The target is a DUF1488 family protein from Comamonadaceae, or possibly one domain of it. The site runs along a β-strand and the helix beside it, taking in nearby loops.

Target sequence: MTLAFTSGRYSFTPFVNTHPQAGFIARLSIRSGQGVSSHDRVLTFSPHFGTEASALRYAFEQARLWLGARAGSIH

Starting antibody Fv: VH: EVQLQQSGTVLARPGASVKMSCEASGYTFTSYYMHWLKKRPGQGLEWIGTITPGSGSASYNQRFKGKAKLTAVTSTSTAYMELSSLTNEDSAVYYCTRQTGEGIAPEAFDYWGQGTTLTVSS VL: DIQMTQTTSSLSASLGDRVTISCRASQDLDDWLTWYQQKPDGTVKLLIYYASNLASGVPSRFSGSGSGTDYSLTISNLEQEDVANYFCQQLDDHRATFGGGTKLEIK

This is the structural model for those sequences.
């Protein structure tokens, strides 16, 4: 299951690290730009989840929160 | 109140090993990533590594692989860093700090230990 | 690794002044830039997160600005307790890098 999406110059890819004792860890890859001038940033979130689906959804929601905050500052 | 209490000043000789601690209180220890940092006079902070307290999994700056070992004990909410084969280059102040890990700025370090001074001398 | 540069290593100013401390990154941070205050006793606290957001308990005379690779911390109405080292930070995939710091003194 993928919740990847693009918005403007950004591409967002939620993903998950699995850990036997910590469960599922939500992560978000944010790609900005194109070609050789592109760059990636990876965010790792503190909340732990019981399922891969809930971790992915959390990371997706954080991407949307970030986009909302940037729209307020960028126009 | 969130606190990170670090162990006291260490004086060591070259070639020795030391283990310093960072005891967390006021929050759920296993819910936040913890980072260790090195500060030498006249230089910026260097990132040593990150520990996931719940799992004990650690990731390291390549420059500190083999030098530093990060562990955590969840029953006492304490993170540890062991530095081995000490040299004068290891003389520094070492900080533990908590990563926020959520919200708009999950990359920030919101609480810091007071620092542990390590002096390595003959 | 992303390099963080603070070209001004020390800065001297008077009480009540407005000062600006600069930080440059080797690549676009998309506003994921954090500022810290390190007091002379060594204690460190978070001042600004996500380039411009004040952390809890931080006086409003502190502000952050900038975008892309260039960021600034501004302190208005400088007070004696603002004597400290100020440094910027970014974090990518758990790997943090820091500016070299700017020591602020009051005269």
């Amino acid at each position: 299951m993928t919740l990847a999406f693009t918005s403007g110059r950004y591409s967002f890819t939620p993903f998950v690290n699995t850990h036997p004792q910590a469960g599922f860890i939500a992560r978000l890859s944010i790609r900005s730009g194109q070609g050789v001038s592109s760059h990636d940033r990876v965010l790792t979130f503190s909340p732990h989840f019981g399922t891969e689906a809930s971790a992915l959804r959390y990371a997706f929601e954080q991407a949307r929160l970030w986009l909302g905050a940037r729209a307020g500052s960028i126009h | 109140e969130v606190q990170l209490q670090q162990s006291g000043t260490v004086l060591a000789r070259p070639g020795a090993s030391v283990k310093m601690s960072c005891e967390a209180s006021g929050y759920t220890f296993t819910s936040y990533y913890m980072h260790w940092l090195k500060k030498r006079p006249g230089q910026g902070l260097e990132w040593i590594g990150t520990i996931t307290p719940g799992s004990g999994s650690a990731s390291y700056n390549q420059r500190f692989k083999g030098k530093a070992k990060l562990t955590a004990v969840t029953s006492t909410s304490t993170a540890y860093m062991e530095l081995s084969s000490l040299t004068n280059e290891d003389s520094a102040v070492y900080y533990c700090t908590r990563q926020t890990g959520e919200g708009i700025a999950p990359e920030a370090f919101d609480y810091w230990g007071q620092g542990t001074t390590l002096t390595v001398s003959s | 690794d992303i390099q963080m540069t603070q070209t001004t290593s020390s800065l001297s100013a008077s009480l009540g002044d407005r000062v600006t401390i600069s930080c440059r990154a080797s690549q676009d941070l998309d506003d994921w830039l954090t500022w810290y205050q390190q007091k002379p006793d060594g204690t460190v606290k978070l001042l600004i997160y996500y380039a411009s957001n004040l952390a809890s308990g931080v006086p409003s005379r502190f502000s952050g600005s900038g975008s892309g690779t260039d960021y600034s911390l501004t302190i208005s109405n400088l007070e004696q307790e603002d004597v400290a080292n100020y440094f910027c930070q970014q974090l990518d995939d758990h790997r943090a890098t820091f500016g070299g710091g700017t020591k602020l003194e009051i005269k």

However plausible they look, all structures and binding effects here are computed, not measured. Numbering is sequential along each chain, not by an antibody scheme. Antibody residues are labelled heavy-chain or light-chain, and unlabelled residues belong to the target.

At the start, the heavy chain covers Leu43 to Ser46 and reaches His19 and Ala69. The light chain surrounds Arg41 and Trp66 and pairs aspartates with Arg9, Arg27 and Arg70. Each mutant is built on and compared with the reference, the best design so far.

Light-chain D92E lengthens a CDR-L3 aspartate that rests against Arg41 and hydrogen-bonds to the Val42 backbone. The predicted effect is strongly positive, and this mutant becomes the reference. The glutamate stays against Arg41 but gives up the Val42 bond. Elsewhere, light-chain Tyr50 moves its hydrogen bond from Trp66 to Tyr10, light-chain Asp28 gains one to His39, and light-chain Gln90 loses one to Arg41. The extra reach may let the interface settle more comfortably, though no single contact explains the gain.

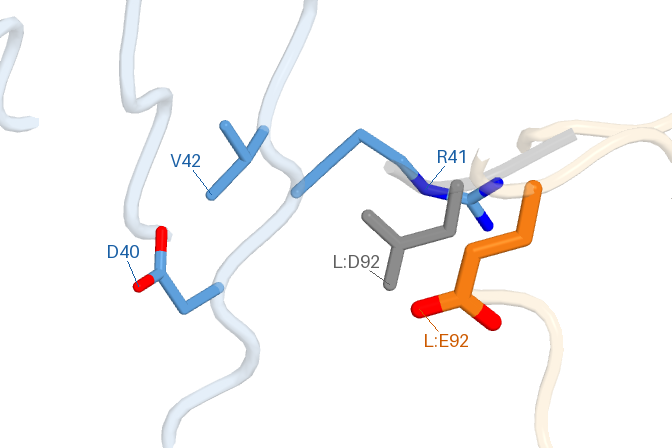
Light-chain D92E beside Asp40, Arg41 and Val42, with the old side chain gray, the new one orange and the target's residues blue. Here and below, any dashes link polar atoms that lie close in one sampled model; the discussion ignores those that don't recur across predictions.

Heavy-chain Y33W + G103D + P106R come together with light-chain Y50E. Heavy-chain Tyr33 lies over Thr44, Phe45 and Ser46, heavy-chain Gly103 bonds to Gln62 through its backbone, and heavy-chain Pro106 sits against Leu43 and Trp66. Light-chain Tyr50 touches Tyr10, Trp66 and Arg70. The calculation strongly disfavors the combination and finds no reliable placement. Bringing charges up to the hydrophobic surface around Trp66 is a plausible cause.

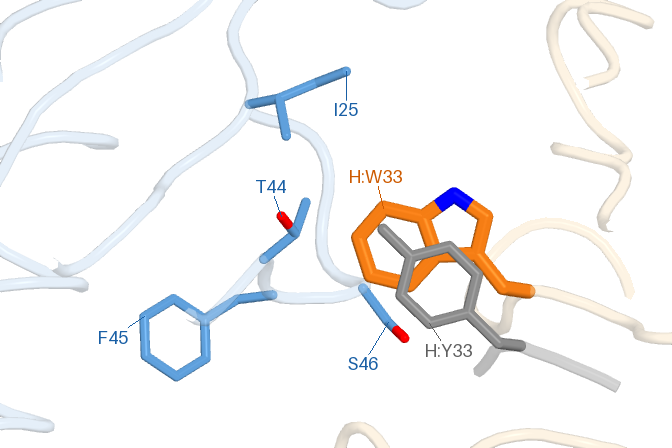
Heavy-chain Y33W beside Ile25, Thr44, Phe45 and Ser46.

The next mutant combines heavy-chain S57G + P106V with light-chain D30S + Y50W. Heavy-chain Ser57 has no steady contact, while light-chain Asp30 forms a salt bridge with Arg9 and touches Ser32 and His39. Heavy-chain Pro106 and light-chain Tyr50 flank Trp66. By the model, this mutant is less likely to bind. The antibody shifts: the valine meets Phe45, the new serine reaches Tyr10 and Trp66, and the tryptophan covers Trp66, Ala69 and Arg70. These contacts apparently fail to make up for those displaced.

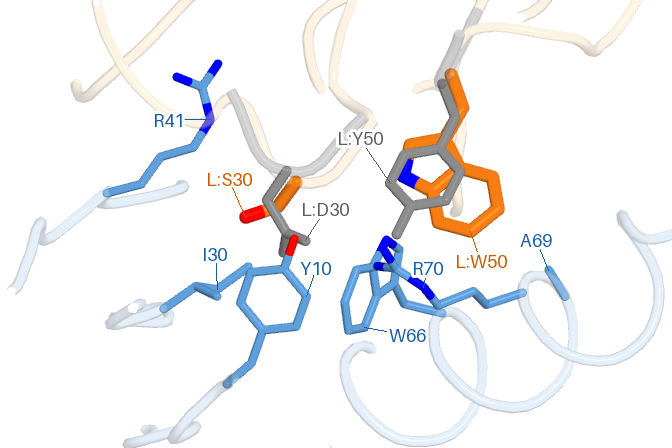
Light-chain Y50W and D30S near Tyr10, Arg41, Trp66 and Arg70, with the old binder laid onto the new pose.

Heavy-chain Y33E + I104A + P106L replaces the tyrosine over Thr44 to Ser46, the isoleucine against Ala69 and the proline against Leu43 and Trp66. The predicted effect is strongly negative, and the binding mode becomes uncertain. Lost nonpolar surface from the tyrosine and isoleucine could be responsible, but the edits cannot be separated here.

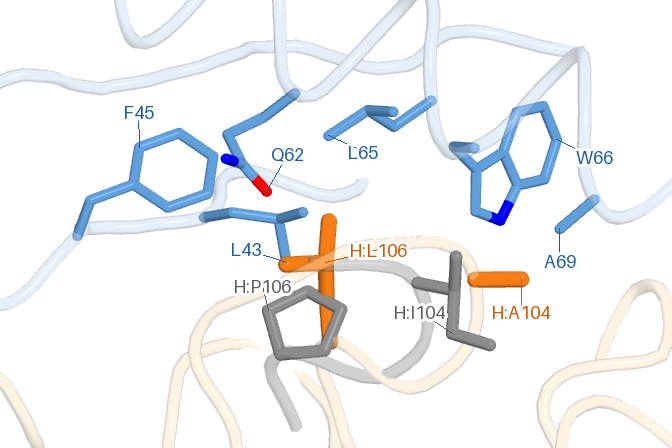
Heavy-chain I104A and P106L near Leu43, Phe45, Trp66 and Ala69.

Heavy-chain Y32I is joined by light-chain D28Y + L29W + Y50K. Heavy-chain Tyr32 only grazes Ser46, as light-chain Leu29 does Arg41. Light-chain Asp28 bonds to His39, and light-chain Tyr50 lies against Trp66 and Arg70. This set is heavily disfavored by the calculation, which cannot settle on a complex. Among several possible causes, the lysine brings positive charge close to Arg9 and Arg70.

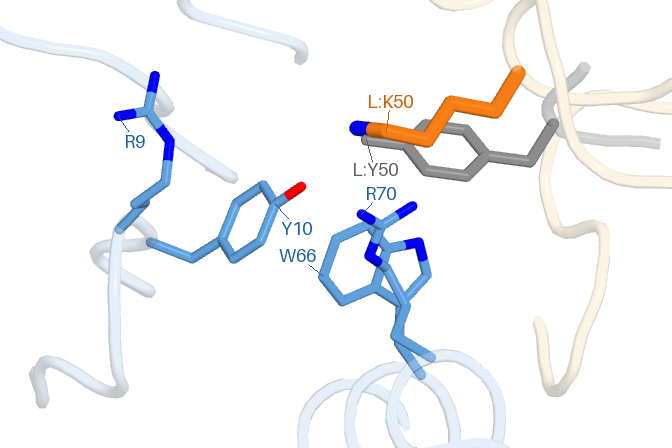
Light-chain Y50K beside Arg9, Tyr10, Trp66 and Arg70.

Light-chain D28A removes the CDR-L1 carboxylate that touches and hydrogen-bonds to His39. The model makes this mutant far less likely to bind and gives it no dependable position. Alanine cannot keep that bond, and the lost negative charge may also matter on so arginine-rich a surface.

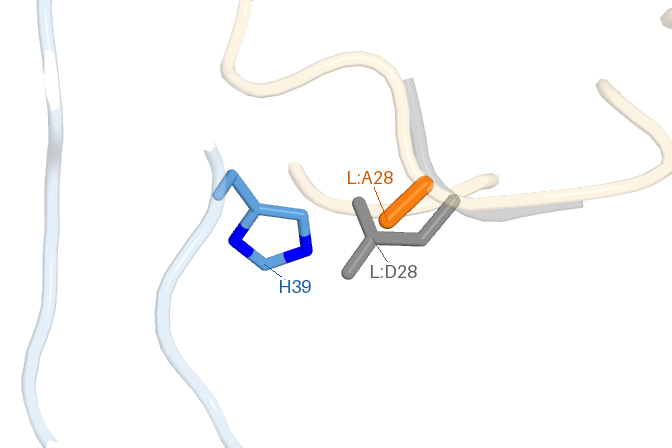
Light-chain D28A beside His39, with the variant laid onto the earlier design's pose.

Heavy-chain G103D, now alone, adds a side chain where the CDR-H3 backbone bonds to Gln62. Its predicted effect is strongly negative, with no trustworthy complex. The loop probably passes too close to the helix for a side chain, or needs a backbone shape that suits glycine.

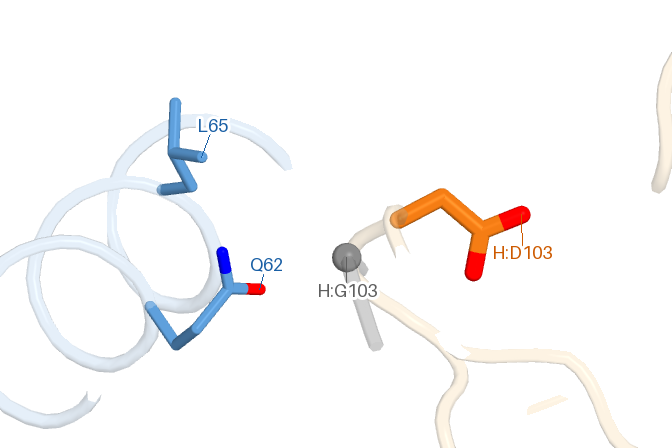
Heavy-chain G103D beside Gln62 and Leu65.

Light-chain W32F shrinks the ring system nestled among Ile30, Arg41, Leu43 and Trp66. The calculation strongly disfavors it and no longer places the antibody reliably. Phenylalanine is still aromatic but is probably too small to span both strand and helix residues.

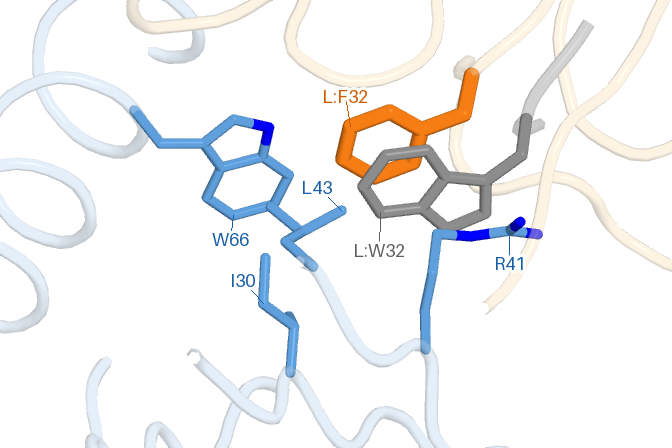
Light-chain W32F among Ile30, Arg41, Leu43 and Trp66.

Heavy-chain I104L moves the branch point of a residue that touches Ala69 and bonds through its backbone to Arg70. By the model, binding becomes much less likely, and the arrangement is unresolved. Size and hydrophobicity are unchanged, so isoleucine's β-branch may shape the loop or its fit to the helix.

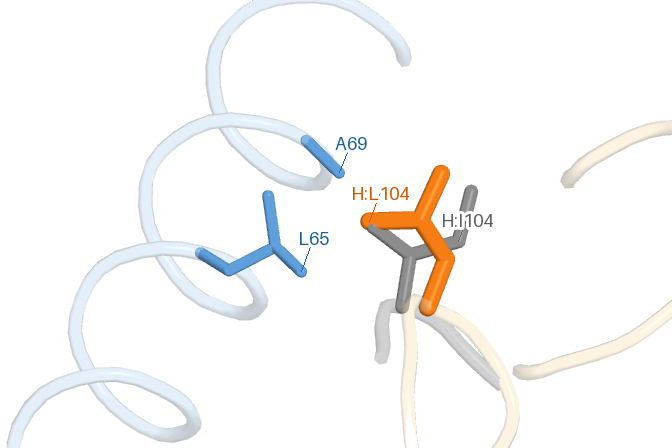
Heavy-chain I104L beside Leu65 and Ala69.

Another mutant pairs heavy-chain S55I with light-chain Y50K + L91R + E92Q. Heavy-chain Ser55 has no lasting contact, light-chain Tyr50 touches Tyr10, Trp66 and Arg70, and light-chain Leu91 and Glu92 both meet Arg41. The predicted effect is sharply negative, and no convincing complex emerges. Every light-chain edit makes the antibody more positive near target arginines, which suggests repulsion.

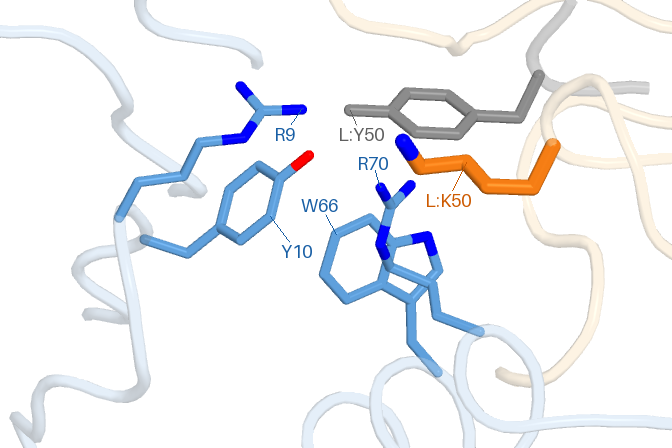
Light-chain Y50K beside Arg9, Tyr10, Trp66 and Arg70.

Light-chain W32L tries an aliphatic residue in place of the tryptophan among Ile30, Arg41, Leu43 and Trp66. It is strongly disfavored by the calculation, with the antibody's position left in doubt. Together with phenylalanine, this suggests that hydrophobicity is not enough without the breadth of the indole.

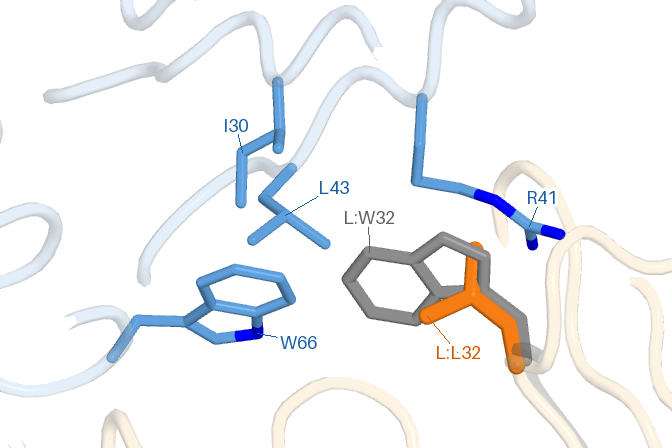
Light-chain W32L among Ile30, Arg41, Leu43 and Trp66, with the variant laid onto the earlier design's pose.

Heavy-chain Y33H puts a smaller ring where the CDR-H1 tyrosine covers Thr44, Phe45 and Ser46. The model rates this mutant more likely to bind, and it becomes the reference. The histidine hydrogen-bonds to the Thr44 backbone and still touches Ser46, while the backbone of heavy-chain Tyr32 gains a bond to Ser46. A compact polar ring seems to suit the strand's available backbone groups.

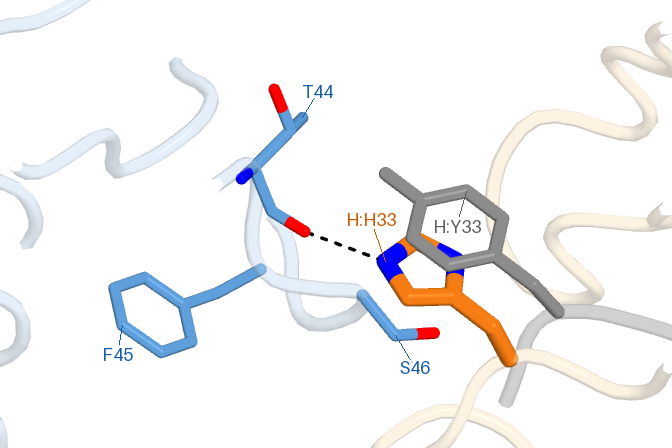
Heavy-chain Y33H beside Thr44, Phe45 and Ser46.

Heavy-chain Y32S + E102D + P106L changes the tyrosine whose backbone bonds to Ser46, a glutamate that brushes Gln62, and the proline against Leu43 and Trp66. The predicted effect is positive, and all three edits enter the reference. The serine keeps the backbone bond, the aspartate skims Gln62 and Leu65, and the leucine keeps the proline's partners. Heavy-chain Glu107 now touches Leu43, while heavy-chain Ile104 loses its bond to Arg70. Leucine may fill the hydrophobic patch better, but its contribution is not isolated.

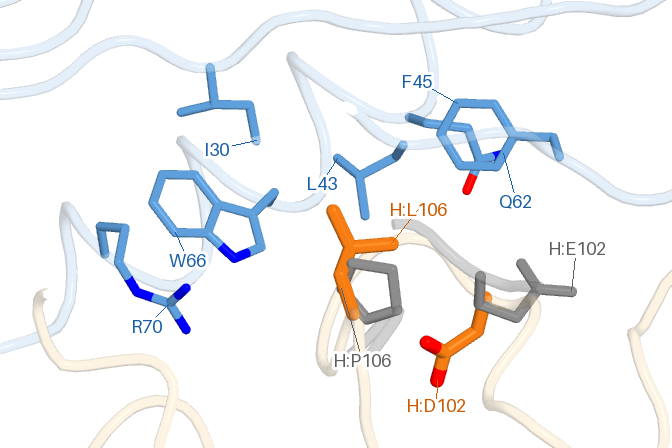
Heavy-chain P106L and E102D near Leu43, Phe45, Gln62 and Trp66.

Heavy-chain G103L revisits the glycine, whose backbone now bonds to both Gln62 and Trp66. The calculation disfavors this edit. The leucine makes only slight contact with Gln62 and both bonds disappear, although heavy-chain Ile104 picks up Leu65. As with aspartate, a side chain appears to prevent a close approach to the helix.

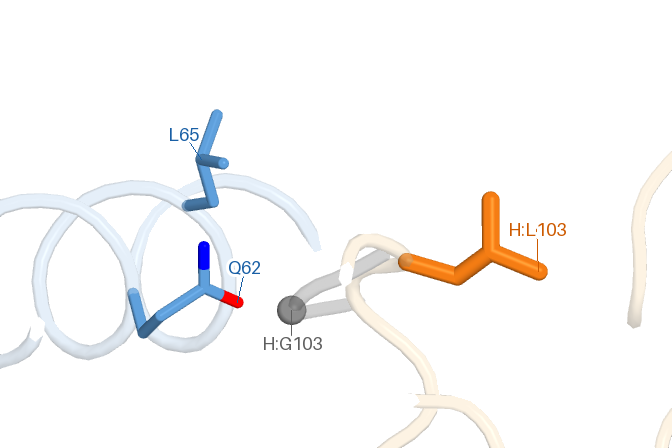
Heavy-chain G103L beside Gln62 and Leu65.

Heavy-chain P53R replaces a CDR-H2 proline that lightly touches Ser46. The predicted effect is strongly negative, and the model offers no firm placement. So slight a contact does not explain this; the proline may be holding its loop in shape, or arginine may not fit.

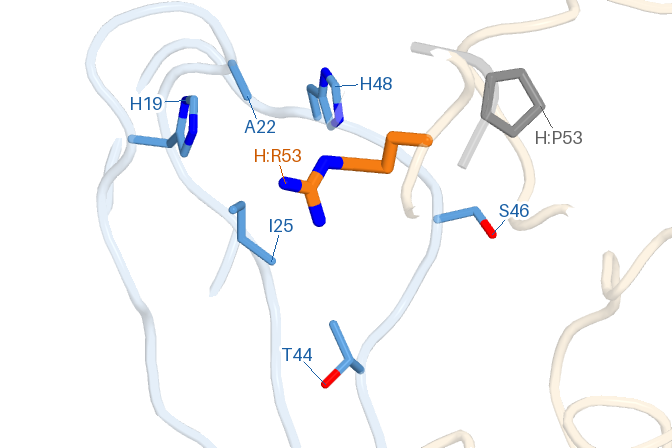
Heavy-chain P53R near His19, Thr44, Ser46 and His48.

Heavy-chain L106H swaps the leucine against Leu43 and Trp66 for a polar ring. By the model, this mutant is far less likely to bind. The histidine touches Leu43 and Phe45 and bonds to the Thr44 backbone, but leaves Trp66. Heavy-chain Gly103 loses its bond to Trp66, light-chain Trp32 its contact with Ile30, and light-chain Tyr50 its bond to Tyr10. New hydrogen bonds here and elsewhere apparently cannot offset a disturbed hydrophobic center.

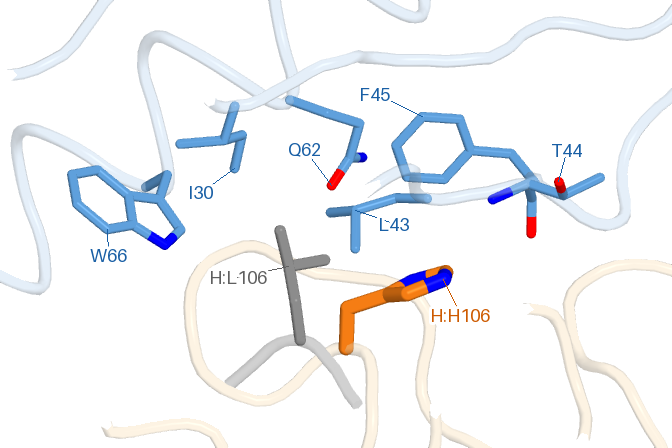
Heavy-chain L106H near Leu43, Thr44, Phe45 and Trp66.

Heavy-chain H33L + G103F + L106G is combined with light-chain W32F. The histidine bonds to the Thr44 backbone, while the glycine, leucine and tryptophan all meet Trp66. The calculation comes out heavily against the set and yields no credible complex. This fits the earlier single edits at heavy-chain Gly103 and light-chain Trp32, though the other changes may contribute.

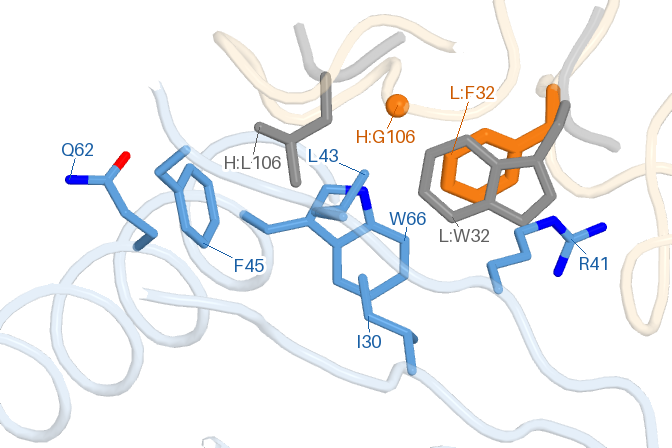
Light-chain W32F and heavy-chain L106G near Ile30, Arg41, Leu43 and Trp66.

Heavy-chain T100S comes with light-chain D30Y + L91G + H94N. Heavy-chain Thr100 has no steady contact. Light-chain Asp30 touches Ser32 and His39, light-chain Leu91 bonds to Arg41 through its backbone, and light-chain His94 just reaches Thr44. The mutant is favored by the calculation and becomes the reference. The serine makes no steady contact either, the tyrosine rests against His39, and the glycine only grazes Arg41. The asparagine bonds to the Thr44 backbone, and light-chain Glu92 gains a salt bridge with Arg41. These last two contacts may explain the gain, but no edit can be credited alone.

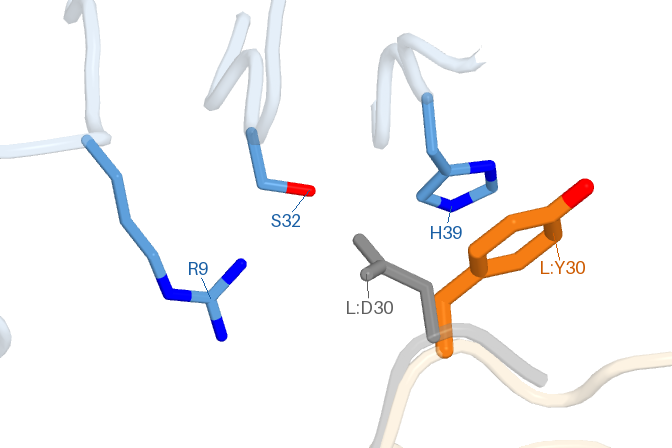
Light-chain D30Y beside Arg9, Ser32 and His39.

This design is the best overall, with a confidently modelled interface and a large predicted improvement over the start. It carries heavy-chain Y32S + Y33H + T100S + E102D + P106L and light-chain D30Y + L91G + D92E + H94N.

Final sequence: VH: EVQLQQSGTVLARPGASVKMSCEASGYTFTSSHMHWLKKRPGQGLEWIGTITPGSGSASYNQRFKGKAKLTAVTSTSTAYMELSSLTNEDSAVYYCTRQSGDGIALEAFDYWGQGTTLTVSS VL: DIQMTQTTSSLSASLGDRVTISCRASQDLYDWLTWYQQKPDGTVKLLIYYASNLASGVPSRFSGSGSGTDYSLTISNLEQEDVANYFCQQGEDNRATFGGGTKLEIK

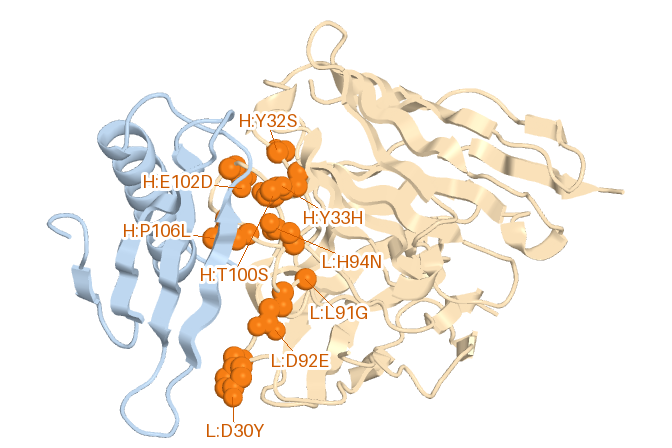
The whole final complex, with the target pale blue, the binder pale orange and the side chains that differ from the start as orange spheres.

For this target, the predictions favor a snug nonpolar cover over Ile30, Leu43 and Trp66, supplied by tryptophan at light-chain 32 and leucine at heavy-chain 106. Along the helix they favor glycine at heavy-chain 103 and isoleucine at heavy-chain 104. Tyrosine at light-chain 50 links Tyr10, Trp66 and Arg70, though it is never varied alone. The Thr44 backbone takes compact hydrogen-bonding side chains: histidine at heavy-chain 33 and, with less direct evidence, asparagine at light-chain 94.

The arginines appear to want acidic partners, with light-chain Glu92 and heavy-chain Glu107 at Arg41 and light-chain Asp31 at Arg9. Light-chain Asp28 and heavy-chain Pro53 look worth keeping, even though neither makes a prominent contact in the final model. The predictions argue against shrinking light-chain Trp32, adding a side chain at heavy-chain 103, putting a polar residue at heavy-chain 106 and, more tentatively, bringing positive charge near the target's arginines.